User: The target is citrate lyase subunit gamma from Synergistales: MIVHSAQAGSDGKSDCFVTVKPAETMEWKYQGRNSQLFATRTDSLIRETLDRYGSPKVCLIVEDFGALPFVIRARVEVALERALKERA
The starting binder is a nanobody: QVQLAESGGGLVQPGGSLRLSCSASGGFDNIRDVGWYRQAPGKQRELVASIYSGFRPITNYADSVKGRFTISRDNVEKRVYLEMNNLKPEDTAVYYCNALYNNREYWGQGTQVTVSS

The predicted pose of the binder on its target:
């Protein structure tokens, strides 16, 4: 599987911005203005989403600007789909 | 479109130090993700270090350079640096600045780093 760098989402209110890059291991970072209240749940959501996409060797960064969980999942999915496309 | 330019490469003895610099046309204001890659002859281009400017800076390093190289971003000078210490012959390569912006990757022309006794 060839991995490309890709991004999804925005820094707008109630959105999140997701960046995916190739890496030697599967890793992710979550950052948000008010994310500490939901950090454990959001972290699990990101991990579960990565696992659904085959636990790829990527570095995934989520900047949360107040997004609901389903928005975070959708942006992570789009970023992963863009990053895992079969063309280089 | 973003144009990246590298500088600071050169010839250095083993154990020496170099500081690479990257500039971007229009600066880095809207660019979150900047990195340094290198390519030695006959080898694939590999990540050396990256810096992501989110709510908090996130840096990442290849295992082969951890503890010896430091990536940093200077918002006043509008440059991204790679400080390379304790250089080894294995670090010999062309070093490229890379930025991810608007779902596209941008690359500089590269700067040669040669570590030879």
């Amino acid at each position: 599987m060839i991995v490309h760098s890709a991004q999804a989402g925005s820094d707008g209110k109630s959105d999140c911005f997701v960046t995916v890059k190739p890496a030697e291991t599967m890793e992710w970072k979550y950052q948000g203005r008010n994310s500490q209240l939901f950090a454990t749940r959001t972290d699990s959501l990101i991990r579960e989403t990565l696992d659904r996409y085959g636990s790829p060797k990527v570095c995934l960064i989520v900047e949360d600007f107040g997004a609901l969980p389903f928005v975070i999942r959708a942006r992570v999915e789009v970023a992963l789909e863009r990053a895992l496309k079969e063309r280089a | 479109q973003v144009q990246l330019a590298e500088s600071g490469g050169g010839l250095v003895q083993p154990g020496g130090s170099l500081r690479l610099s990257c500039s971007a046309s229009g600066g880095f204001d809207n660019i979150r993700d900047v990195g340094w890659y290198r390519q030695a002859p006959g080898k694939q281009r590999e990540l050396v270090a990256s810096i992501y400017s989110g709510f908090r800076p996130i840096t990442n390093y290849a295992d082969s350079v951890k503890g010896r190289f430091t990536i940093s971003r200077d918002n006043v000078e509008k440059r991204v640096y790679l400080e390379m210490n304790n250089l080894k012959p294995e670090d010999t390569a062309v070093y490229y600045c890379n930025a991810l912006y608007n779902n596209r990757e941008y690359w500089g022309q590269g700067t040669q780093v040669t570590v030879s006794s």
Where does it sit?

Reply: Mostly across the target's strands. Binder CDR1 reaches target D11, F17, K21 and E63, CDR2 covers the area around target Q31, I61 and F65, and CDR3 meets target S5 and Q7. Numbering is sequential along each chain, not an antibody scheme. All structures and outcomes here are computed, not measured.

User: What do S50->W and F55->L together do to binding?

Reply: Predicted binding becomes stronger. In CDR2, binder S50 only grazes target K21, whereas tryptophan lies against K21, C59 and I61, plausibly filling a gap. Binder L55 gives up phenylalanine's contact with target G32 and D64 but adds a backbone hydrogen bond to E63. Neither substitution can be credited alone, and both enter the running best.

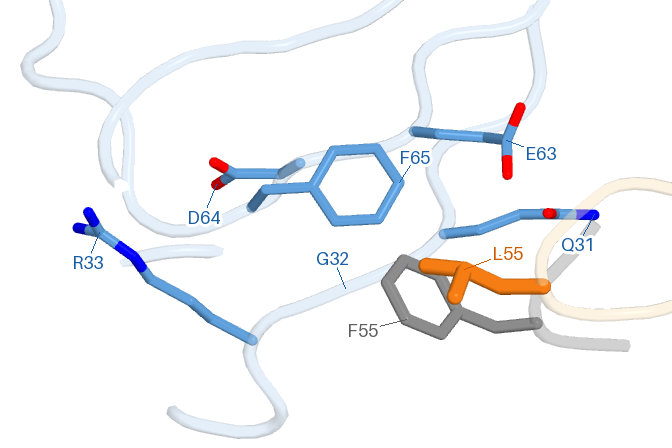
F55->L near target Q31, E63 and F65, with the old side chain gray, the new one orange and target residues blue. These views use one predicted model apiece and draw its polar contacts as dashes; the text goes by what most predictions agree on, which may be fewer bonds.

User: What follows from L55->R, R56->G and R104->V?

Reply: Decline, by prediction. Binder R55 hydrogen-bonds to the backbone of target D64 but loses leucine's packing against Q31, E63 and F65. Binder G56 keeps only a backbone bond to target Q31, and CDR3 position 104 has no lasting contact either way. Lost CDR2 packing is a likely cause.

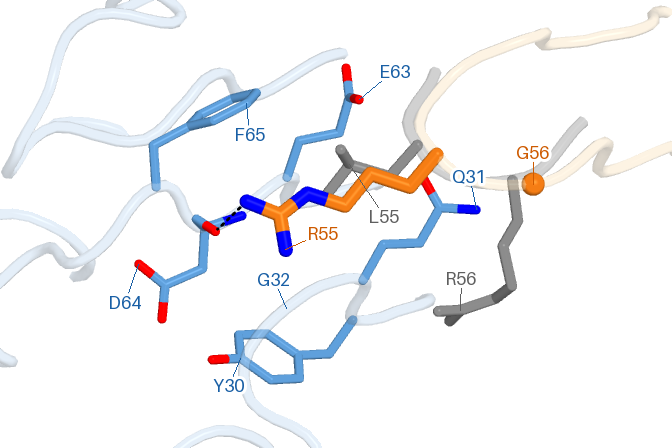
L55->R and R56->G beside target Q31, G32, D64 and F65.

User: Will R32->L with I58->M let the binder engage more strongly?

Reply: No, far less strongly in the model. Binder R32 in CDR1 forms salt bridges with target D11 and E63 and rests on F17, while the shorter, uncharged leucine scarcely reaches this patch. Binder M58 meets target K29 and I61 as isoleucine does, so suspicion falls on losing the arginine.

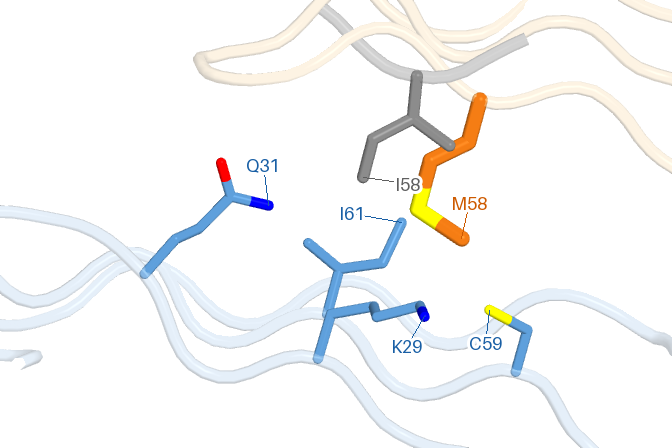
I58->M beside target K29 and I61.

User: Does N103->D weaken binding?

Reply: No, predicted binding looks unaffected. This CDR3 aspartate retains asparagine's hydrogen bonds with target Q7 and adds salt bridges to target R82 and R87. Exposed charges may gain little by trading water for each other. The running best keeps N103.

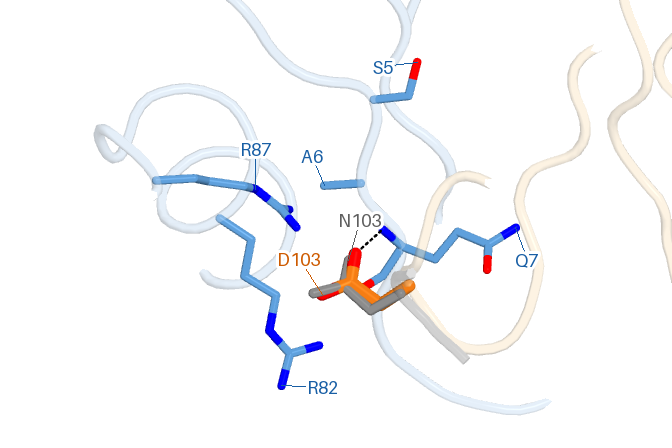
N103->D with target Q7, R82 and R87.

User: Is the effect of R32->W plus N103->A on affinity positive, negative or null?

Reply: Strongly negative, as computed. Binder W32 covers target D11, F17, E63 and F65 but cannot replace the salt bridges, and binder A103 loses the hydrogen bonds with target Q7. Binder Y52 and L55 shed contacts too. Bulk seems a poor exchange for polar pairing, though either substitution could be responsible.

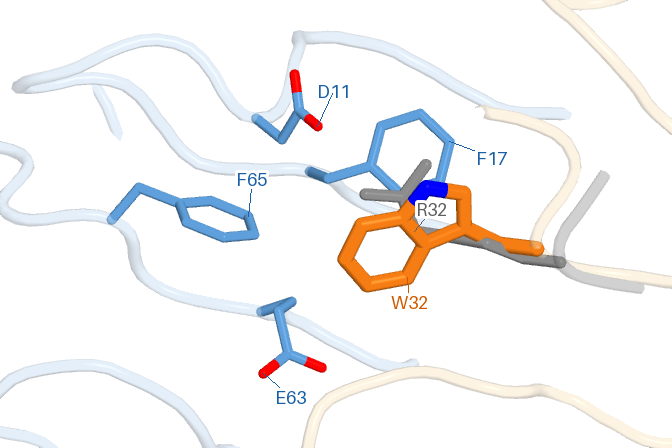
R32->W among target D11, F17, E63 and F65.

User: Can the L100->F mutant out-bind the running best?

Reply: Yes, it is predicted to, and F100 is carried forward. Both side chains lie on target S5, A6 and Q7, while nearby in CDR3, binder N103 trades a backbone hydrogen bond to Q7 for packing. A flat ring may fit this stretch better, but the contacts alone do not explain the gain.

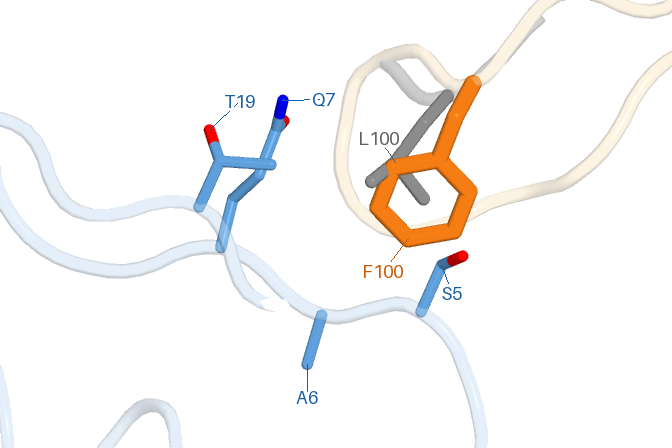
L100->F over target S5, A6 and Q7.

User: What consequence does D33->G have?

Reply: Modelled binding becomes weaker. Binder D33 in CDR1 leans on target K21 and pairs with its charge, and glycine does neither. New hydrogen bonds from binder W50, N60 and D63 apparently fail to compensate.

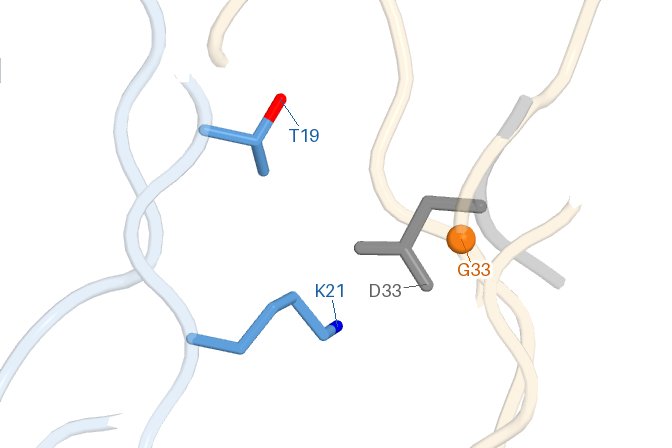
D33->G near target T19 and K21.

User: Describe the effect of D33->L with R56->G.

Reply: None, as predicted. Binder L33 loses the salt bridge but still presses against target K21, which gains a hydrogen bond from binder framework residue Y37. Binder G56 drops arginine's packing against target Q31 yet holds the backbone bond. The running best stands.

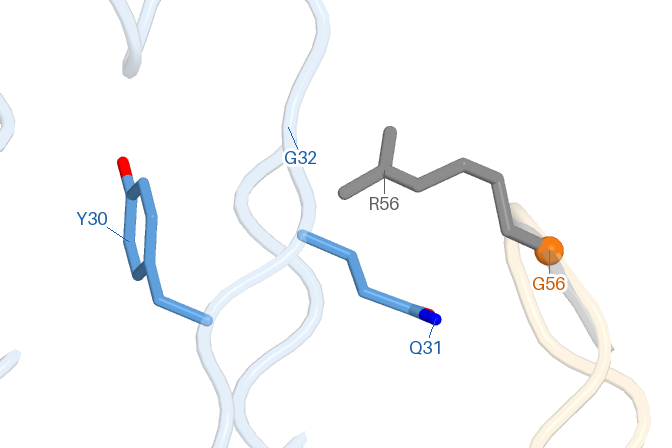
R56->G beside target Y30, Q31 and G32.

User: Will N30->S, D33->L and R104->V tighten the binder's hold?

Reply: No, the expected strength is about the same, so none is adopted. Binder positions 30 and 104 make no lasting contact before or after. Binder L33 and Y37 again meet target K21, suggesting that packing and a hydrogen bond can stand in for the salt bridge.

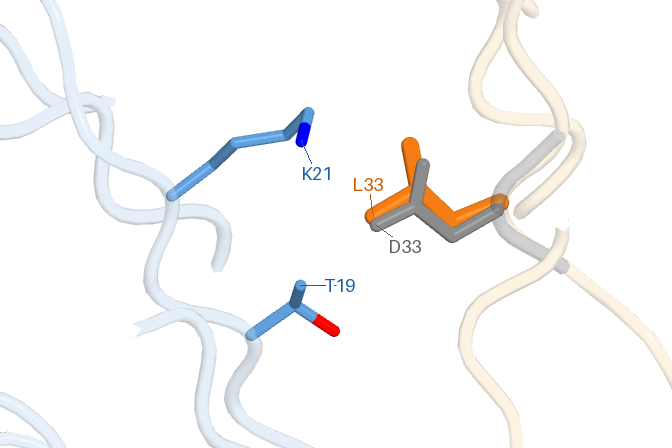
D33->L near target T19 and K21.

User: Does combining D33->L, R56->G and P57->V weaken binding?

Reply: No, it strengthens predicted binding, and all three join the running best. Since the first two tie without it, P57->V makes the difference in this setting. Binder P57 has no stable contact and valine only brushes target Q31, so direct contact explains little. Removing proline's constraint may let CDR2 settle better.

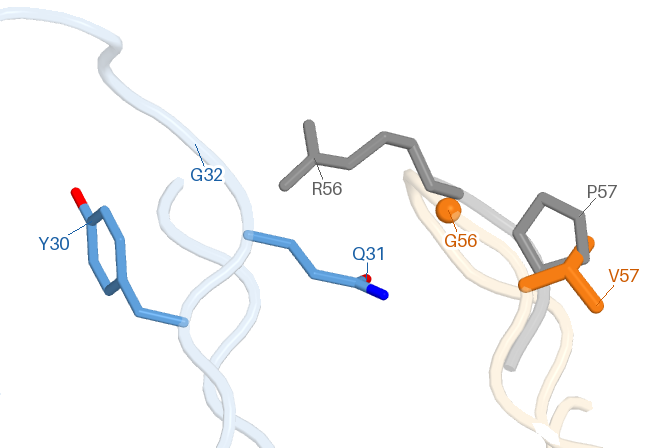
R56->G and P57->V alongside target Y30, Q31 and G32.

User: Is W50->S with L55->F positive, negative or null for affinity?

Reply: Negative, by a large predicted margin. Binder S50 hydrogen-bonds to target K21 but abandons tryptophan's packing against K21, C59 and I61. Binder F55 keeps leucine's contacts and adds target G32, while binder Y37 and G56 lose their hydrogen bonds to the target. The missing tryptophan looks the likelier cause, though it is not isolated.

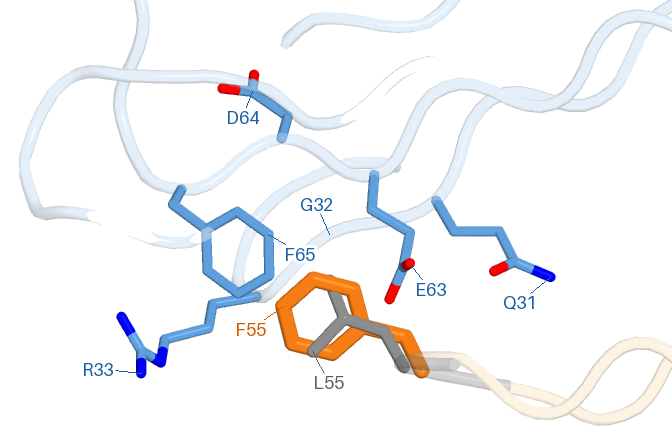
L55->F near target Q31, G32, E63 and F65.

User: Can L55->P with F100->Q beat the running best?

Reply: No, it is predicted to fall far short. The mutant cannot be placed reliably, so its contacts are unknown. Proline might disrupt binder L55's backbone bonding to target Q31 and E63, and glutamine removes the ring lying over target S5, A6 and Q7.

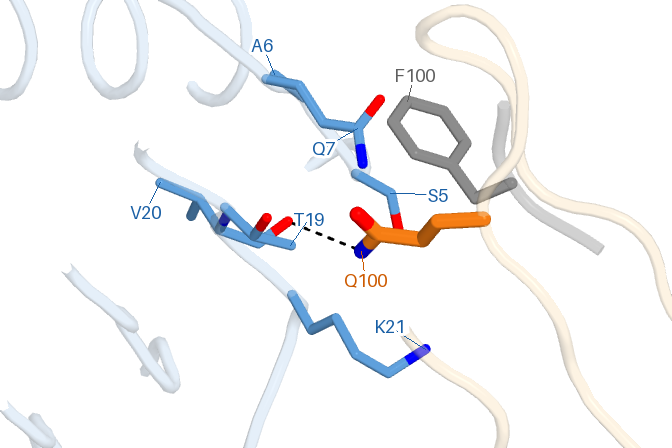
F100->Q with target S5, A6 and Q7.

User: What does L55->E do to binding?

Reply: It becomes weaker in the prediction. Binder E55 preserves leucine's backbone bonds and packing but brings a negative charge close to target E63, so repulsion is the probable cost.

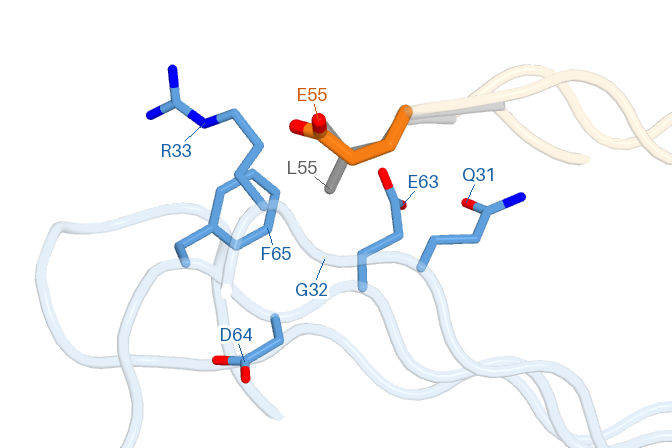
L55->E beside target Q31, E63 and F65.

User: A verdict on L33->R?

Reply: Decline, and the computed drop is large. Binder L33 rests against target K21, but the arginine mutant has no trustworthy placement. A long, positive side chain beside that lysine could cause repulsion or crowding.

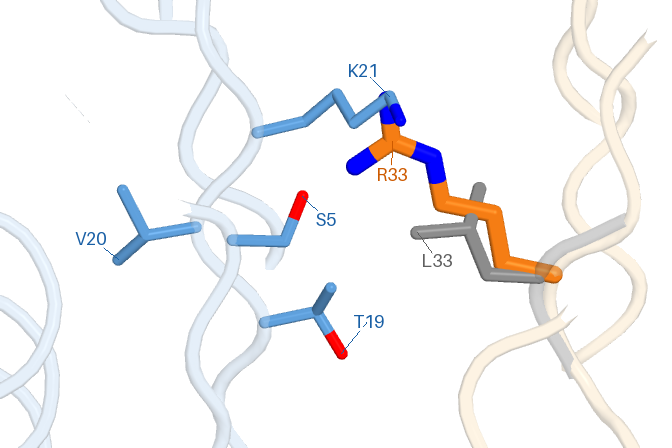
L33->R laid onto the earlier design's pose, near target T19 and K21.

User: Will Y52->N with F100->L engage the target more strongly?

Reply: No, much less strongly, the model predicts. Binder Y52 in CDR2 spans target T19, I61 and E63 and hydrogen-bonds to E63, whereas asparagine reaches only I61. Binder L55 and G56 also lose their backbone bonds to target Q31. Binder L100 keeps the ring's partners but is already the less favored residue there, so both substitutions may contribute.

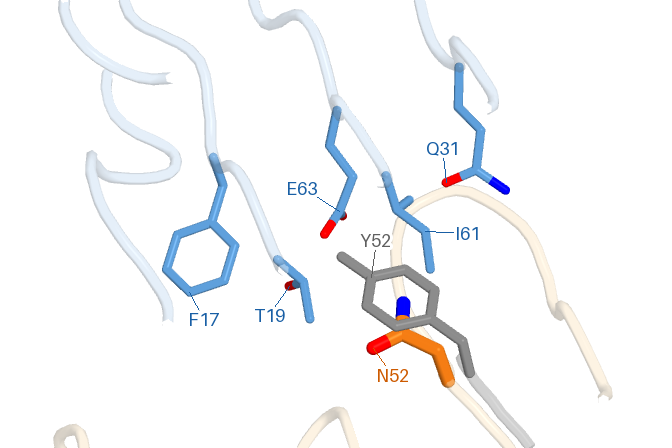
Y52->N among target T19, I61 and E63.

User: Do G56->P and V57->T weaken binding?

Reply: Yes, predicted binding falls sharply. Binder P56 retains the backbone bond to target Q31, and T57 loses only a glancing contact with it, which hardly accounts for the drop. Proline may strain the loop.

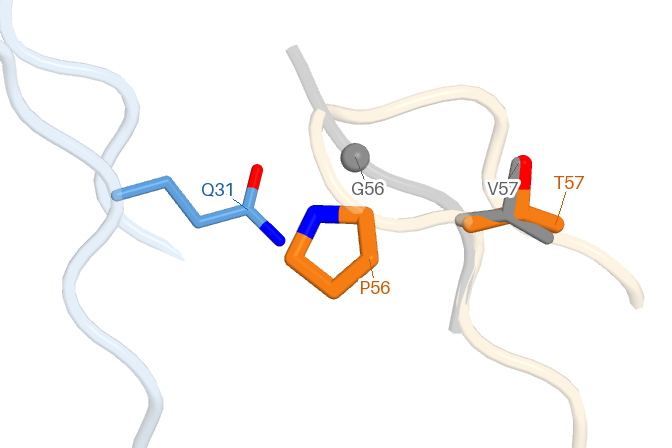
G56->P and V57->T beside target Q31.

User: Is the effect of Y52->V with N103->F positive, negative or null?

Reply: Heavily negative for predicted affinity. Binder V52 touches only target I61, losing T19 and E63, and binder L55 loses its backbone bond to target Q31. Binder F103 lies against target Q7 and F17 but forfeits the hydrogen bond to Q7's backbone. Both mutants lacking Y52 fare badly, which suggests it matters, although each carries another substitution.

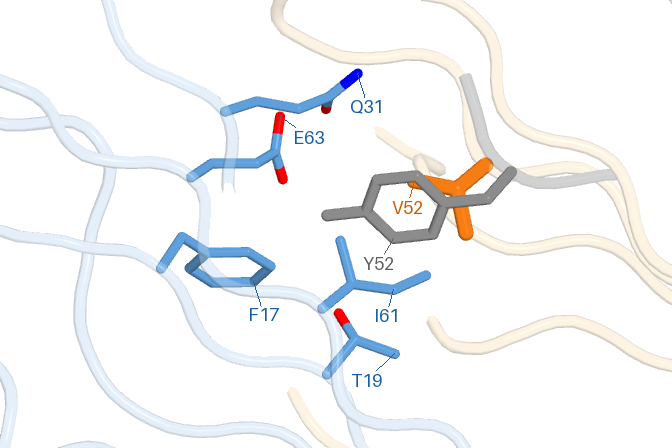
Y52->V among target T19, I61 and E63.

User: Which design is best overall?

Reply: The one carrying D33->L, S50->W, F55->L, R56->G, P57->V and L100->F, which is predicted to bind far better than the start and has a confidently modelled interface.
Its sequence is: QVQLAESGGGLVQPGGSLRLSCSASGGFDNIRLVGWYRQAPGKQRELVAWIYSGLGVITNYADSVKGRFTISRDNVEKRVYLEMNNLKPEDTAVYYCNAFYNNREYWGQGTQVTVSS

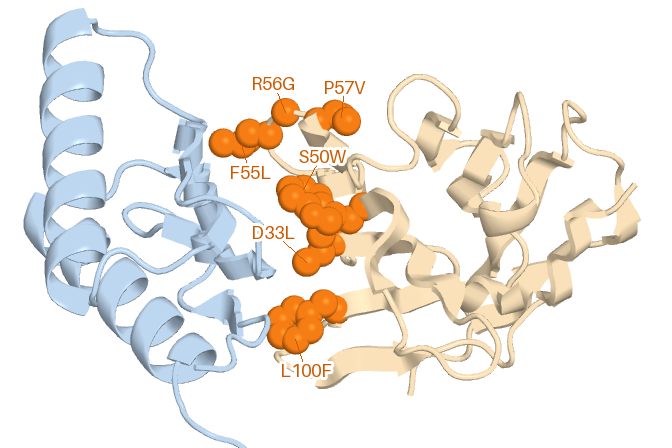
The final complex, with the target pale blue, the binder pale orange and side chains that differ from the start as orange spheres.

User: What does this target want from a binder?

Reply: The predictions favor arginine at binder 32 to pair with target D11 and E63, and tyrosine at binder 52 to span target T19, I61 and E63. Around these, they favor aromatic cover: binder W50 over target K21, C59 and I61, and binder F100 over target S5, A6 and Q7.

In the binder's CDR2, they favor leucine at 55 and valine at 57, with the backbone of 55 and 56 bonded to target Q31. Binder 33 suits a side chain that rests on target K21, whether leucine or aspartate, and binder 103 suits asparagine or aspartate, which hydrogen-bond to target Q7.

They disfavor glycine or arginine at binder 33 and glutamate at 55. On the less direct evidence of combined substitutions, they also disfavor arginine at 55, proline at 55 or 56, replacing R32, and shrinking W50 or Y52.